# An antibody Fv against a mycobacterial hydrolase-like domain

The target was a KANL3/Tex30 alpha/beta hydrolase-like domain-containing protein from Mycobacteriaceae. The site consisted mostly of loops rich in proline, arginine and lysine.

Target sequence: MARELADGPLIAGGHSYGGRQTSMVVAAGDAALDVLTLFSYPVHPPGKPERMRTEHLPDIAAPTVFTHGSSDPFGTLDEVRAAAALIPAPTAVVEIIGARHDLGSKRLNVAALAVDAAVRLLPADRG

Starting Fv: VH: EVQLVESGGDLVKPGGSLKLSCAASGFDFDDYYMSWVRQTPDKRLEWVATINYDGSETYYPDSVKGRFTISRDNAKNTLYLQMSSLKSEDSAMYYCARDEDGYSSGPDYWGQGTLVTVSA VL: DIVMTQSPSSLTVTAGEKVTMSCTSSQSLYDIEYEQDLITWYQQKPGQPPKVLIYWNDFRASGVPDRFTGSGSGTDFTLTISSVQAEDLAVYYCQNNVNETSTFGGGTKLELK

A model of the two together, with the target as the first chain:
Amino acid sequence: MARELADGPLIAGGHSYGGRQTSMVVAAGDAALDVLTLFSYPVHPPGKPERMRTEHLPDIAAPTVFTHGSSDPFGTLDEVRAAAALIPAPTAVVEIIGARHDLGSKRLNVAALAVDAAVRLLPADRG
Amino acid sequence: EVQLVESGGDLVKPGGSLKLSCAASGFDFDDYYMSWVRQTPDKRLEWVATINYDGSETYYPDSVKGRFTISRDNAKNTLYLQMSSLKSEDSAMYYCARDEDGYSSGPDYWGQGTLVTVSA
Amino acid sequence: DIVMTQSPSSLTVTAGEKVTMSCTSSQSLYDIEYEQDLITWYQQKPGQPPKVLIYWNDFRASGVPDRFTGSGSGTDFTLTISSVQAEDLAVYYCQNNVNETSTFGGGTKLELK
Repeated sequence: MARELADGPLIAGGHSYGGRQTSMVVAAGDAALDVLTLFSYPVHPPGKPERMRTEHLPDIAAPTVFTHGSSDPFGTLDEVRAAAALIPAPTAVVEIIGARHDLGSKRLNVAALAVDAAVRLLPADRG
Repeated sequence: EVQLVESGGDLVKPGGSLKLSCAASGFDFDDYYMSWVRQTPDKRLEWVATINYDGSETYYPDSVKGRFTISRDNAKNTLYLQMSSLKSEDSAMYYCARDEDGYSSGPDYWGQGTLVTVSA
Repeated sequence: DIVMTQSPSSLTVTAGEKVTMSCTSSQSLYDIEYEQDLITWYQQKPGQPPKVLIYWNDFRASGVPDRFTGSGSGTDFTLTISSVQAEDLAVYYCQNNVNETSTFGGGTKLELK
């Protein structure tokens, strides 16, 4: 689901499968975003860490935020950081301690943390 | 150690109501989806209800929708099932069950159950 | 709803034998994101609640002995016990987990001679 800001930067992405599909569209050059935001990126199928879904990541030109639960079976935080390192644009990894794939947290505003990280990746217009 | 202890099962007449409780301990209750699953006298298992970790989403099969309400009190680590308009077909052992995400792997821990008998 | 059909309804075998039991679904249980069939197998010993044995088709739950193996794909699934032991006397159930609306098979009862 794309999230458009009136007269502002375009920040878009998705959760899990939808986010991965958006990242592939961006990598193919079929969409231009100011920041790509990926919630619970499914780095590999659960229990199959050798089946990485990272082949397209080196082609992503947009700054990218990964928001990820430390208990997510689709990838450890170390695996997510390794995936983020493949992207040639600036990246950030937002860790949600204790959260699983649905990013449930009673103590944290996950959406706000992700937006804050995305805003920090926007090009500085003053430095 | 994970423990789920159901209570509140009883003999009720058709059309009656009953509220089941499940006391949870040994894990962070509010980090999990919770479910009720029942086992009828012929030993078939039937899913009855699922609730997400904060109670904002609930799910039911058509057979109980509108008659049963799942709820939780995270401050008390307790899961509930309010049953109304009970029918003889609702007679079963009712299990409280812990679930991770409401699908994919199914409930990973089940209580001992509480027996509900609906009989004239 | 997805119909889950188990066969046979009961099996009687000798300790140490290999046992297989079948579960078929009316629709595919395959999930693209998991790259896995979302089926769970349970063991229910007499007087006890069900206990998870296998999830995601072929992943053993913690503490489950290696003699239990899940296999299959699409709509046809098998639970195998490579060498049945006395403590394996139980009813075995399969469950589809492709969404929040789940259904169980009718069970396979395992008995020893």

All structures were computed, and every statement about binding rests on a prediction rather than a measurement. H: and L: mark the antibody's heavy and light chains, each numbered sequentially, and unprefixed residues belong to the target.

Initially, CDR-L1 lay against Tyr17, Pro45, Pro46 and Phe74 and paired with Arg51 and Arg53, while CDR-L2 covered Pro46 and Gly47. The heavy chain met the stretch from Arg100 to Lys106.

## CDR-H3 and the light-chain loops

The first step combined H:Glu100Gln in CDR-H3 with L:Gln36Asn in CDR-L1, and the modelled interaction got stronger. The glutamate had packed against Arg100 and formed a salt bridge with it, whereas glutamine only grazed it. Both amides at L:36 merely brushed Lys48. These contacts did not explain the gain, but the pair was carried forward as the current lead.

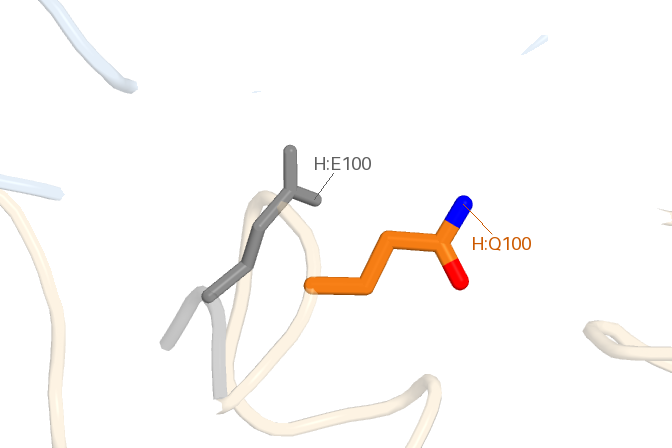
H:Glu100Gln with no target residue near enough to draw; in the close-ups, old side chains are gray, new ones orange and target residues blue. These views use one predicted model apiece and draw its polar contacts as dashes; the text counts only contacts that most of the models share.

H:Tyr103Glu, L:Tyr34Phe and L:Trp56Ile together brought a large predicted loss. H:Tyr103 had packed on His101 and hydrogen-bonded to its backbone, L:Tyr34 had touched Pro46 and Phe74, and L:Trp56 in CDR-L2 had covered Pro46. The variant could not be placed reliably. Removing aromatic surface from both chains may have been responsible.

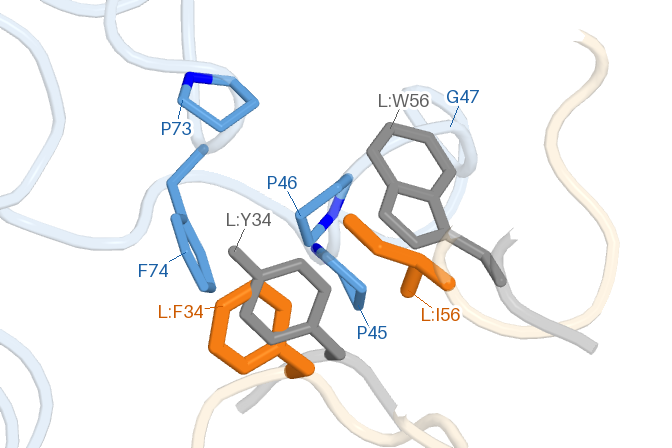
L:Tyr34Phe and L:Trp56Ile near Pro45, Pro46, Gly47, Pro73 and Phe74.

With H:Gly102Asp, predicted binding was about the same, so the current lead stayed. Neither residue made steady contact with the target, although H:Tyr53 lost a hydrogen bond to the Gly104 backbone.

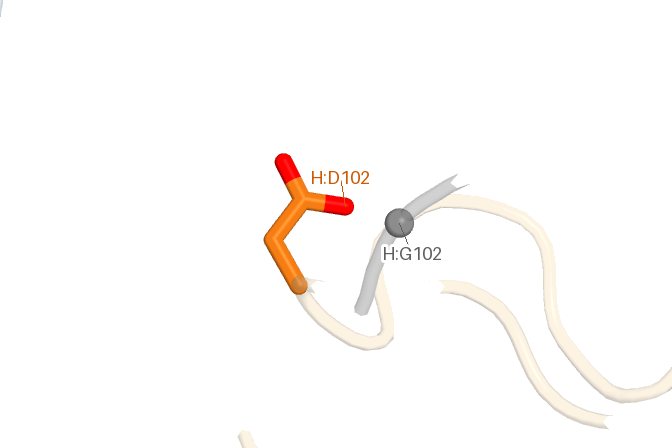
H:Gly102Asp, with no target residue close enough to show.

## CDR-H1 and CDR-L1

The next step joined H:Asp31Asn, H:Gly102Gln and L:Glu33Trp, and predicted binding was much weaker. The backbone of H:Asp31 had bonded to Arg100, while H:Gly102 had no steady partner. L:Glu33 had packed against Tyr17 and Phe74, holding Arg53 through a salt bridge and a backbone hydrogen bond. No dependable pose emerged, perhaps because acids were removed beside a basic surface or because tryptophan was too bulky.

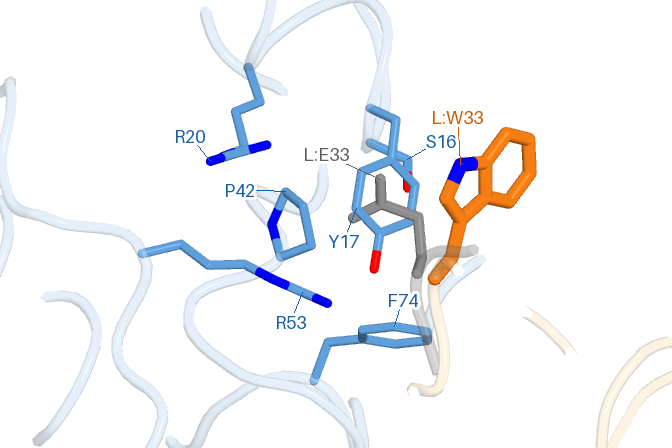
L:Glu33Trp among Ser16, Tyr17, Arg20, Pro42, Arg53 and Phe74.

H:Asp31Phe, H:Tyr33Arg and L:Glu33Tyr also made the modelled interaction far weaker, leaving the pose uncertain. The same acids were removed, along with the tyrosine that had hydrogen-bonded to Asp102. The added positive charge may have suited this basic site poorly, but the substitutions could not be judged separately.

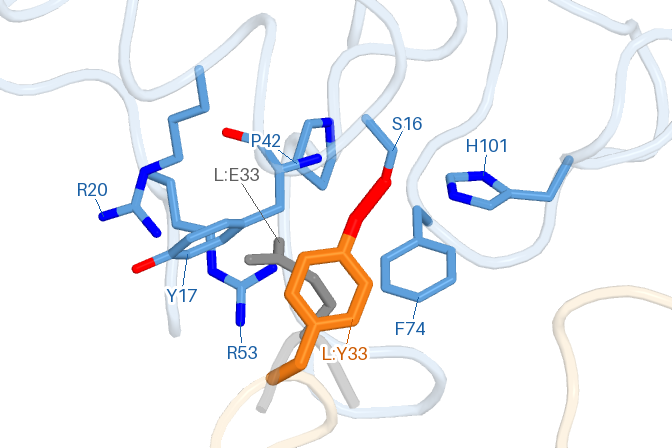
L:Glu33Tyr with Tyr17, Arg20, Arg53, Phe74 and His101 among its neighbours.

H:Tyr33Phe alone gave a predicted gain and joined the current lead. Without the hydroxyl, the hydrogen bond to Asp102 became a glancing contact. Elsewhere, H:Tyr53 gave up its bond to the Gly104 backbone and packed on Asp102, H:Asp30 settled against Lys106, and L:Trp56 reached Pro73. Better packing around the site seemed to outweigh the lost bonds.

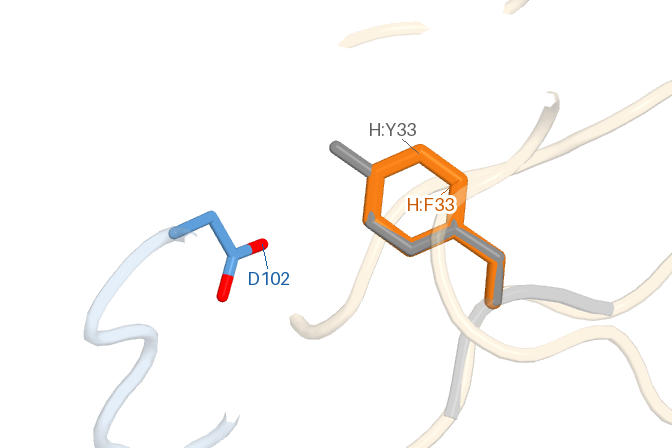
H:Tyr33Phe beside Asp102.

A large predicted loss followed H:Asp28Gly, L:Glu35Val and L:Asn36Ser. Valine kept the glutamate's packing on Pro45 and backbone bond to Lys48, but could not form its salt bridges with Arg51 and Arg53. Serine gained a hydrogen bond to Lys48, and H:28 had no steady contact in either form. The missing charge at L:35 was the likeliest cause, though it was not isolated.

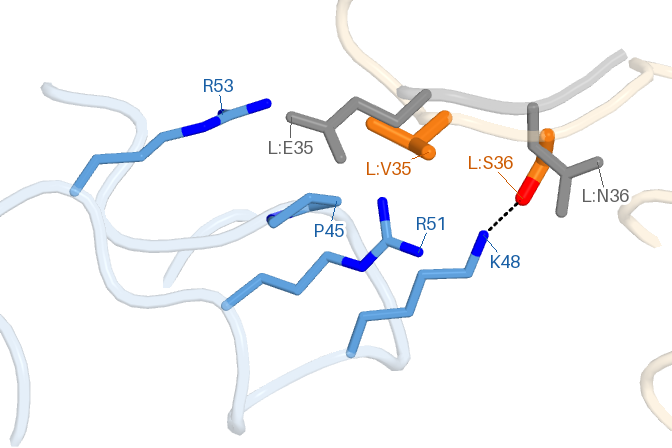
L:Glu35Val and L:Asn36Ser near Pro45, Lys48, Arg51 and Arg53.

H:Asp28Thr left predicted binding essentially unchanged and was not kept. Neither side chain engaged the target consistently, suggesting that this acid was dispensable.

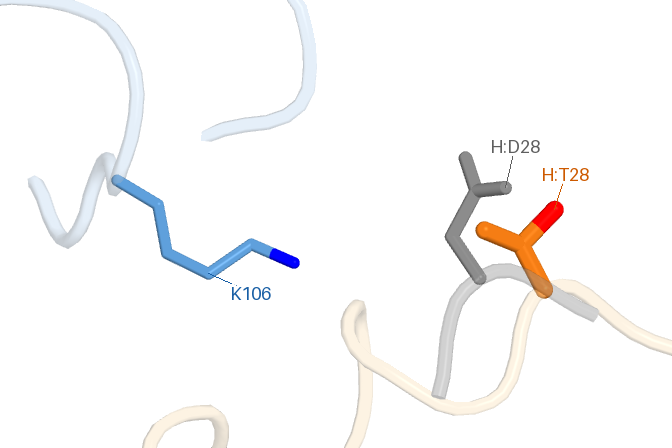
H:Asp28Thr with Lys106.

L:Glu33His weakened the modelled interaction. Histidine preserved the packing on Tyr17 and Phe74 and the backbone bond to Arg53, so the listed contacts did not explain the loss. A carboxylate probably suited the nearby arginines better than a largely neutral ring, which would also fit the tryptophan and tyrosine variants.

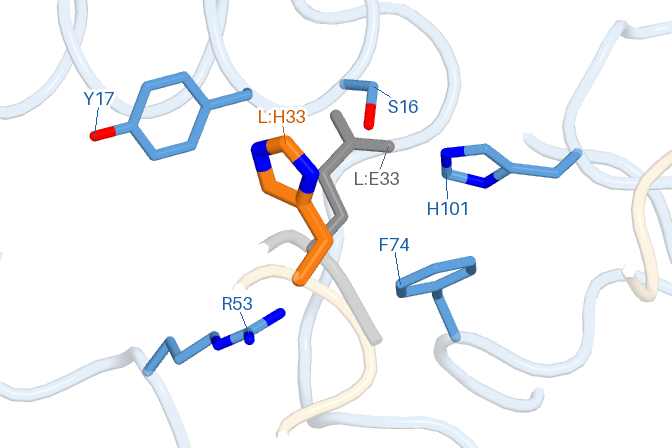
L:Glu33His among Ser16, Tyr17, Arg53, Phe74 and His101.

When H:Phe33Leu, L:Asn36Arg and L:Phe59His were combined, predicted binding fell sharply and no reliable pose was found. H:Phe33 had lightly touched Asp102, L:Asn36 had skirted Lys48, and L:Phe59 in CDR-L2 had rested on Gly47 and Lys48. Arginine may have been repelled by that lysine, and replacing the phenylalanines may have loosened the packing.

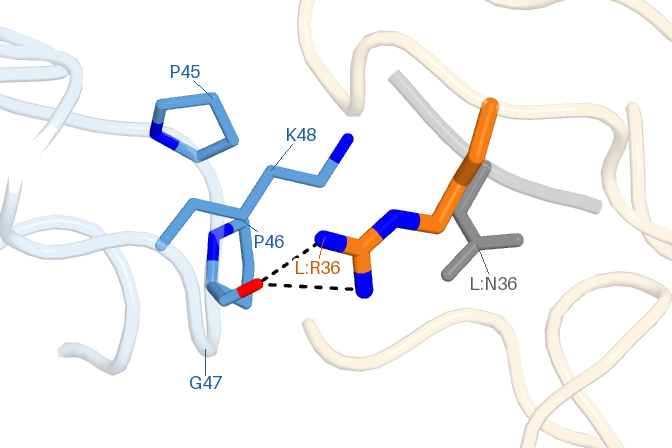
L:Asn36Arg beside Pro45, Pro46, Gly47 and Lys48.

Lengthening an acid through H:Asp31Glu produced a predicted loss. Glutamate reached Arg107 for a salt bridge, and H:Tyr32 gained a hydrogen bond to Arg100, but the backbone bond from H:31 to Arg100 disappeared. The shorter aspartate apparently positioned CDR-H1 better.

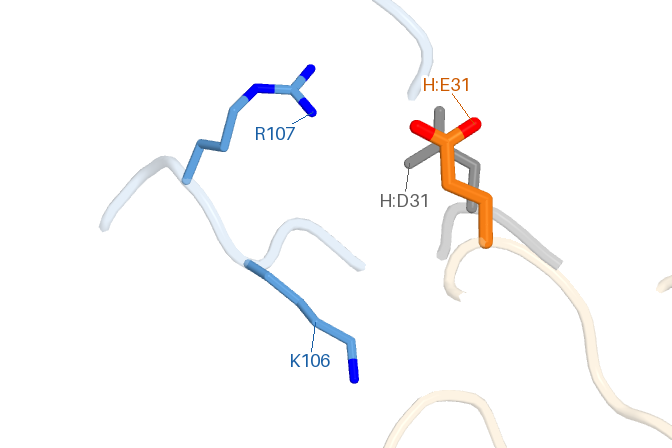
H:Asp31Glu near Lys106 and Arg107.

The modelled interaction was weaker with H:Asp28Ser, L:Ile32Phe and L:Tyr34Phe. Isoleucine had lightly touched Tyr17 and Arg53, whereas phenylalanine at L:32 bonded to Arg53 through its backbone. L:Phe34 retained the packing on Pro46 and Phe74, and H:28 remained without a steady partner. H:Asp30 lost its packing on Lys106, but no single cause was evident.

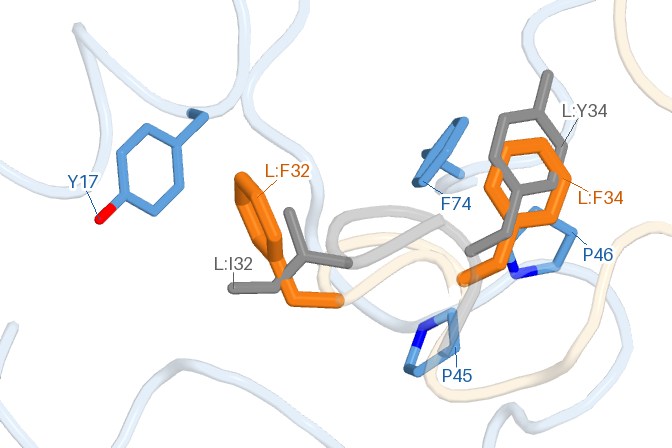
L:Tyr34Phe and L:Ile32Phe near Tyr17, Pro45, Pro46 and Phe74.

## CDR-H2 and the Asp102 loop

H:Tyr53Ser led to weaker predicted binding. Serine kept the hydrogen bond to Asp102 but lost the ring's packing on Asp102 and Gly104. H:Asp31 and H:Gln100 also lost backbone bonds to Arg100, although H:Tyr32 gained a bond to it. The ring therefore appeared to supply support that a hydroxyl alone could not.

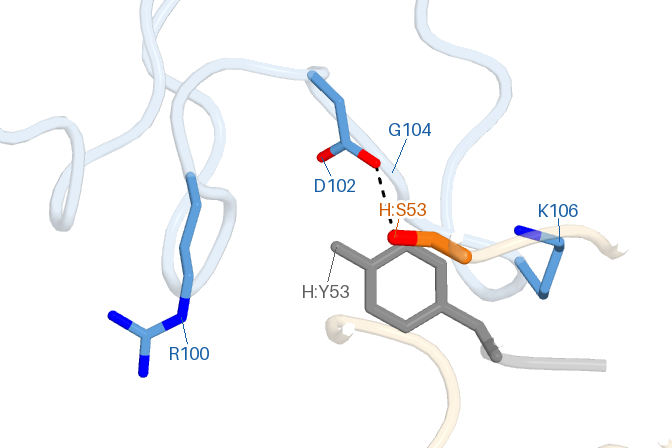
H:Tyr53Ser with Arg100, Asp102, Gly104 and Lys106.

## CDR-L1 and CDR-H3 around Pro46 and Phe74

On its own, L:Tyr34Thr caused a large predicted loss, with no trustworthy pose. Tyrosine had spanned Pro46 and Phe74, and a short, polar, beta-branched residue was probably a poor match for that nonpolar surface.

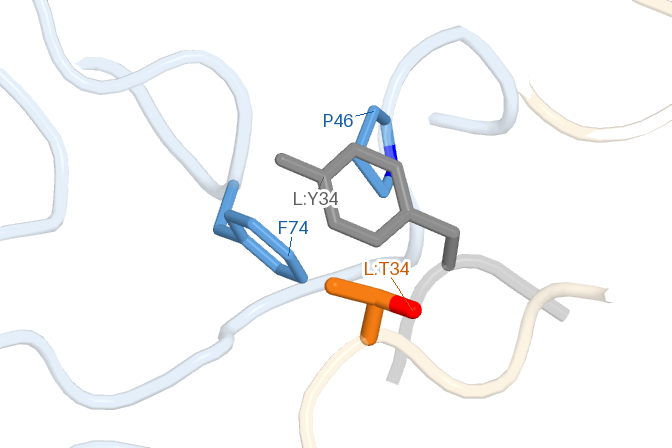
L:Tyr34Thr beside Pro46 and Phe74.

H:Ser105Ala, L:Tyr34Leu and L:Asp37Ser strengthened the modelled interaction, and all were adopted into the current lead. Leucine kept contact with Pro46 but released Phe74, as did L:Glu33. H:Tyr103 now packed on Phe74 and His101, and L:Phe59 reached Pro46, while H:Gln100 lost its backbone bond to Arg100. Neither H:105 nor L:37 had steady contacts before or after. Leucine may have made room for H:Tyr103 while staying more hydrophobic than threonine, but the gain belonged to the combination.

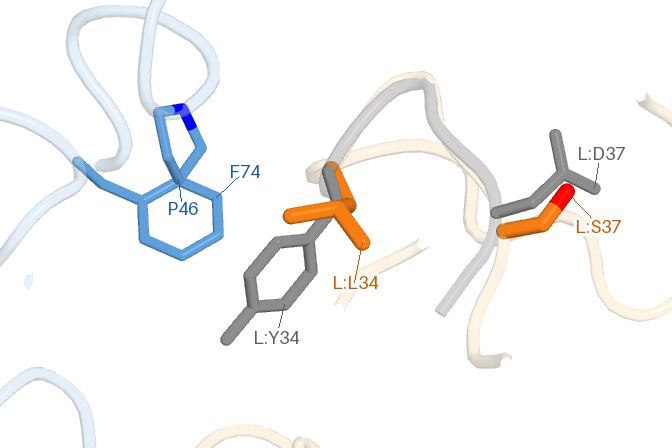
L:Tyr34Leu and L:Asp37Ser, with Pro46 and Phe74.

Shortening an acid through L:Glu35Asp made little predicted difference and was not retained. Aspartate kept the Pro45 packing, the backbone bond to Lys48 and the Arg51 salt bridge, while pairing with Lys48 in place of Arg53. Elsewhere, L:Ile32 gained a backbone bond to Arg53, H:Asp54 met Lys106, and L:Phe59 left Gly47. Charge seemed to matter more than length at L:35.

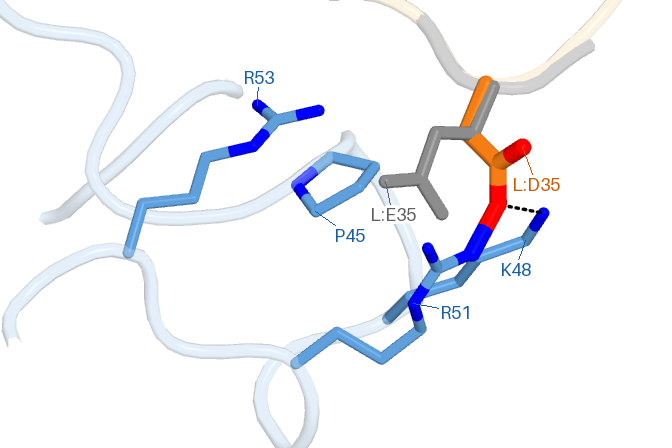
L:Glu35Asp among Pro45, Lys48, Arg51 and Arg53.

After H:Gly102Tyr, predicted binding stayed about level, and the current lead stood. Glycine had grazed Arg100 and Asp102, while tyrosine found no steady partner. H:Asp101 packed on Asp102 and bonded to its backbone, bringing like charges close, and H:Tyr32 and L:Ile32 lost their packing on Arg100 and Tyr17, respectively. These shifts may have offset one another.

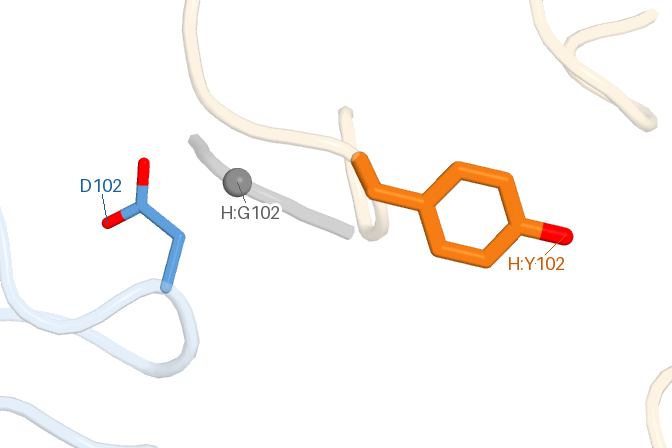
H:Gly102Tyr near Asp102.

## The whole interface

The best design carried H:Tyr33Phe, H:Glu100Gln, H:Ser105Ala, L:Tyr34Leu, L:Gln36Asn and L:Asp37Ser. Its predicted binding was far stronger than that of the starting Fv, and its modelled interface was moderately confident.

Final Fv: VH: EVQLVESGGDLVKPGGSLKLSCAASGFDFDDYFMSWVRQTPDKRLEWVATINYDGSETYYPDSVKGRFTISRDNAKNTLYLQMSSLKSEDSAMYYCARDQDGYSAGPDYWGQGTLVTVSA VL: DIVMTQSPSSLTVTAGEKVTMSCTSSQSLYDIELENSLITWYQQKPGQPPKVLIYWNDFRASGVPDRFTGSGSGTDFTLTISSVQAEDLAVYYCQNNVNETSTFGGGTKLELK

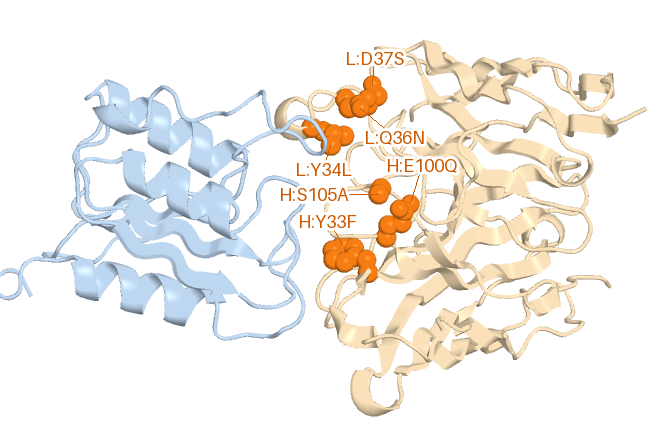
The final complex, with the target pale blue, the binder pale orange and side chains that differ from the start as orange spheres.

On the light chain, the predictions favored acids facing the basic cluster: glutamate at L:33, which ended up paired with Arg20 and Arg53, and glutamate or aspartate at L:35 near Arg51. They also favored a sizeable hydrophobic residue at L:34, with leucine in the best design. L:Trp56 and L:Phe59 completed the cover over Pro46, though neither was tested alone.

On the heavy chain, the predictions favored aspartate at H:31, phenylalanine over tyrosine at H:33, and tyrosine at H:53 against Asp102 and Gly104. H:Tyr103 packed on Phe74 and His101, while H:28 and H:102 tolerated the single substitutions tried.

The predictions argued against removing the acids at L:33 and L:35, placing small polar residues at L:34 or H:53, and lengthening H:31. Added arginines were also disfavored, though tested only in combinations. Overall, the models favored well-placed acids supported by hydrophobic packing, and an extra salt bridge or hydrogen bond did not guarantee a predicted gain.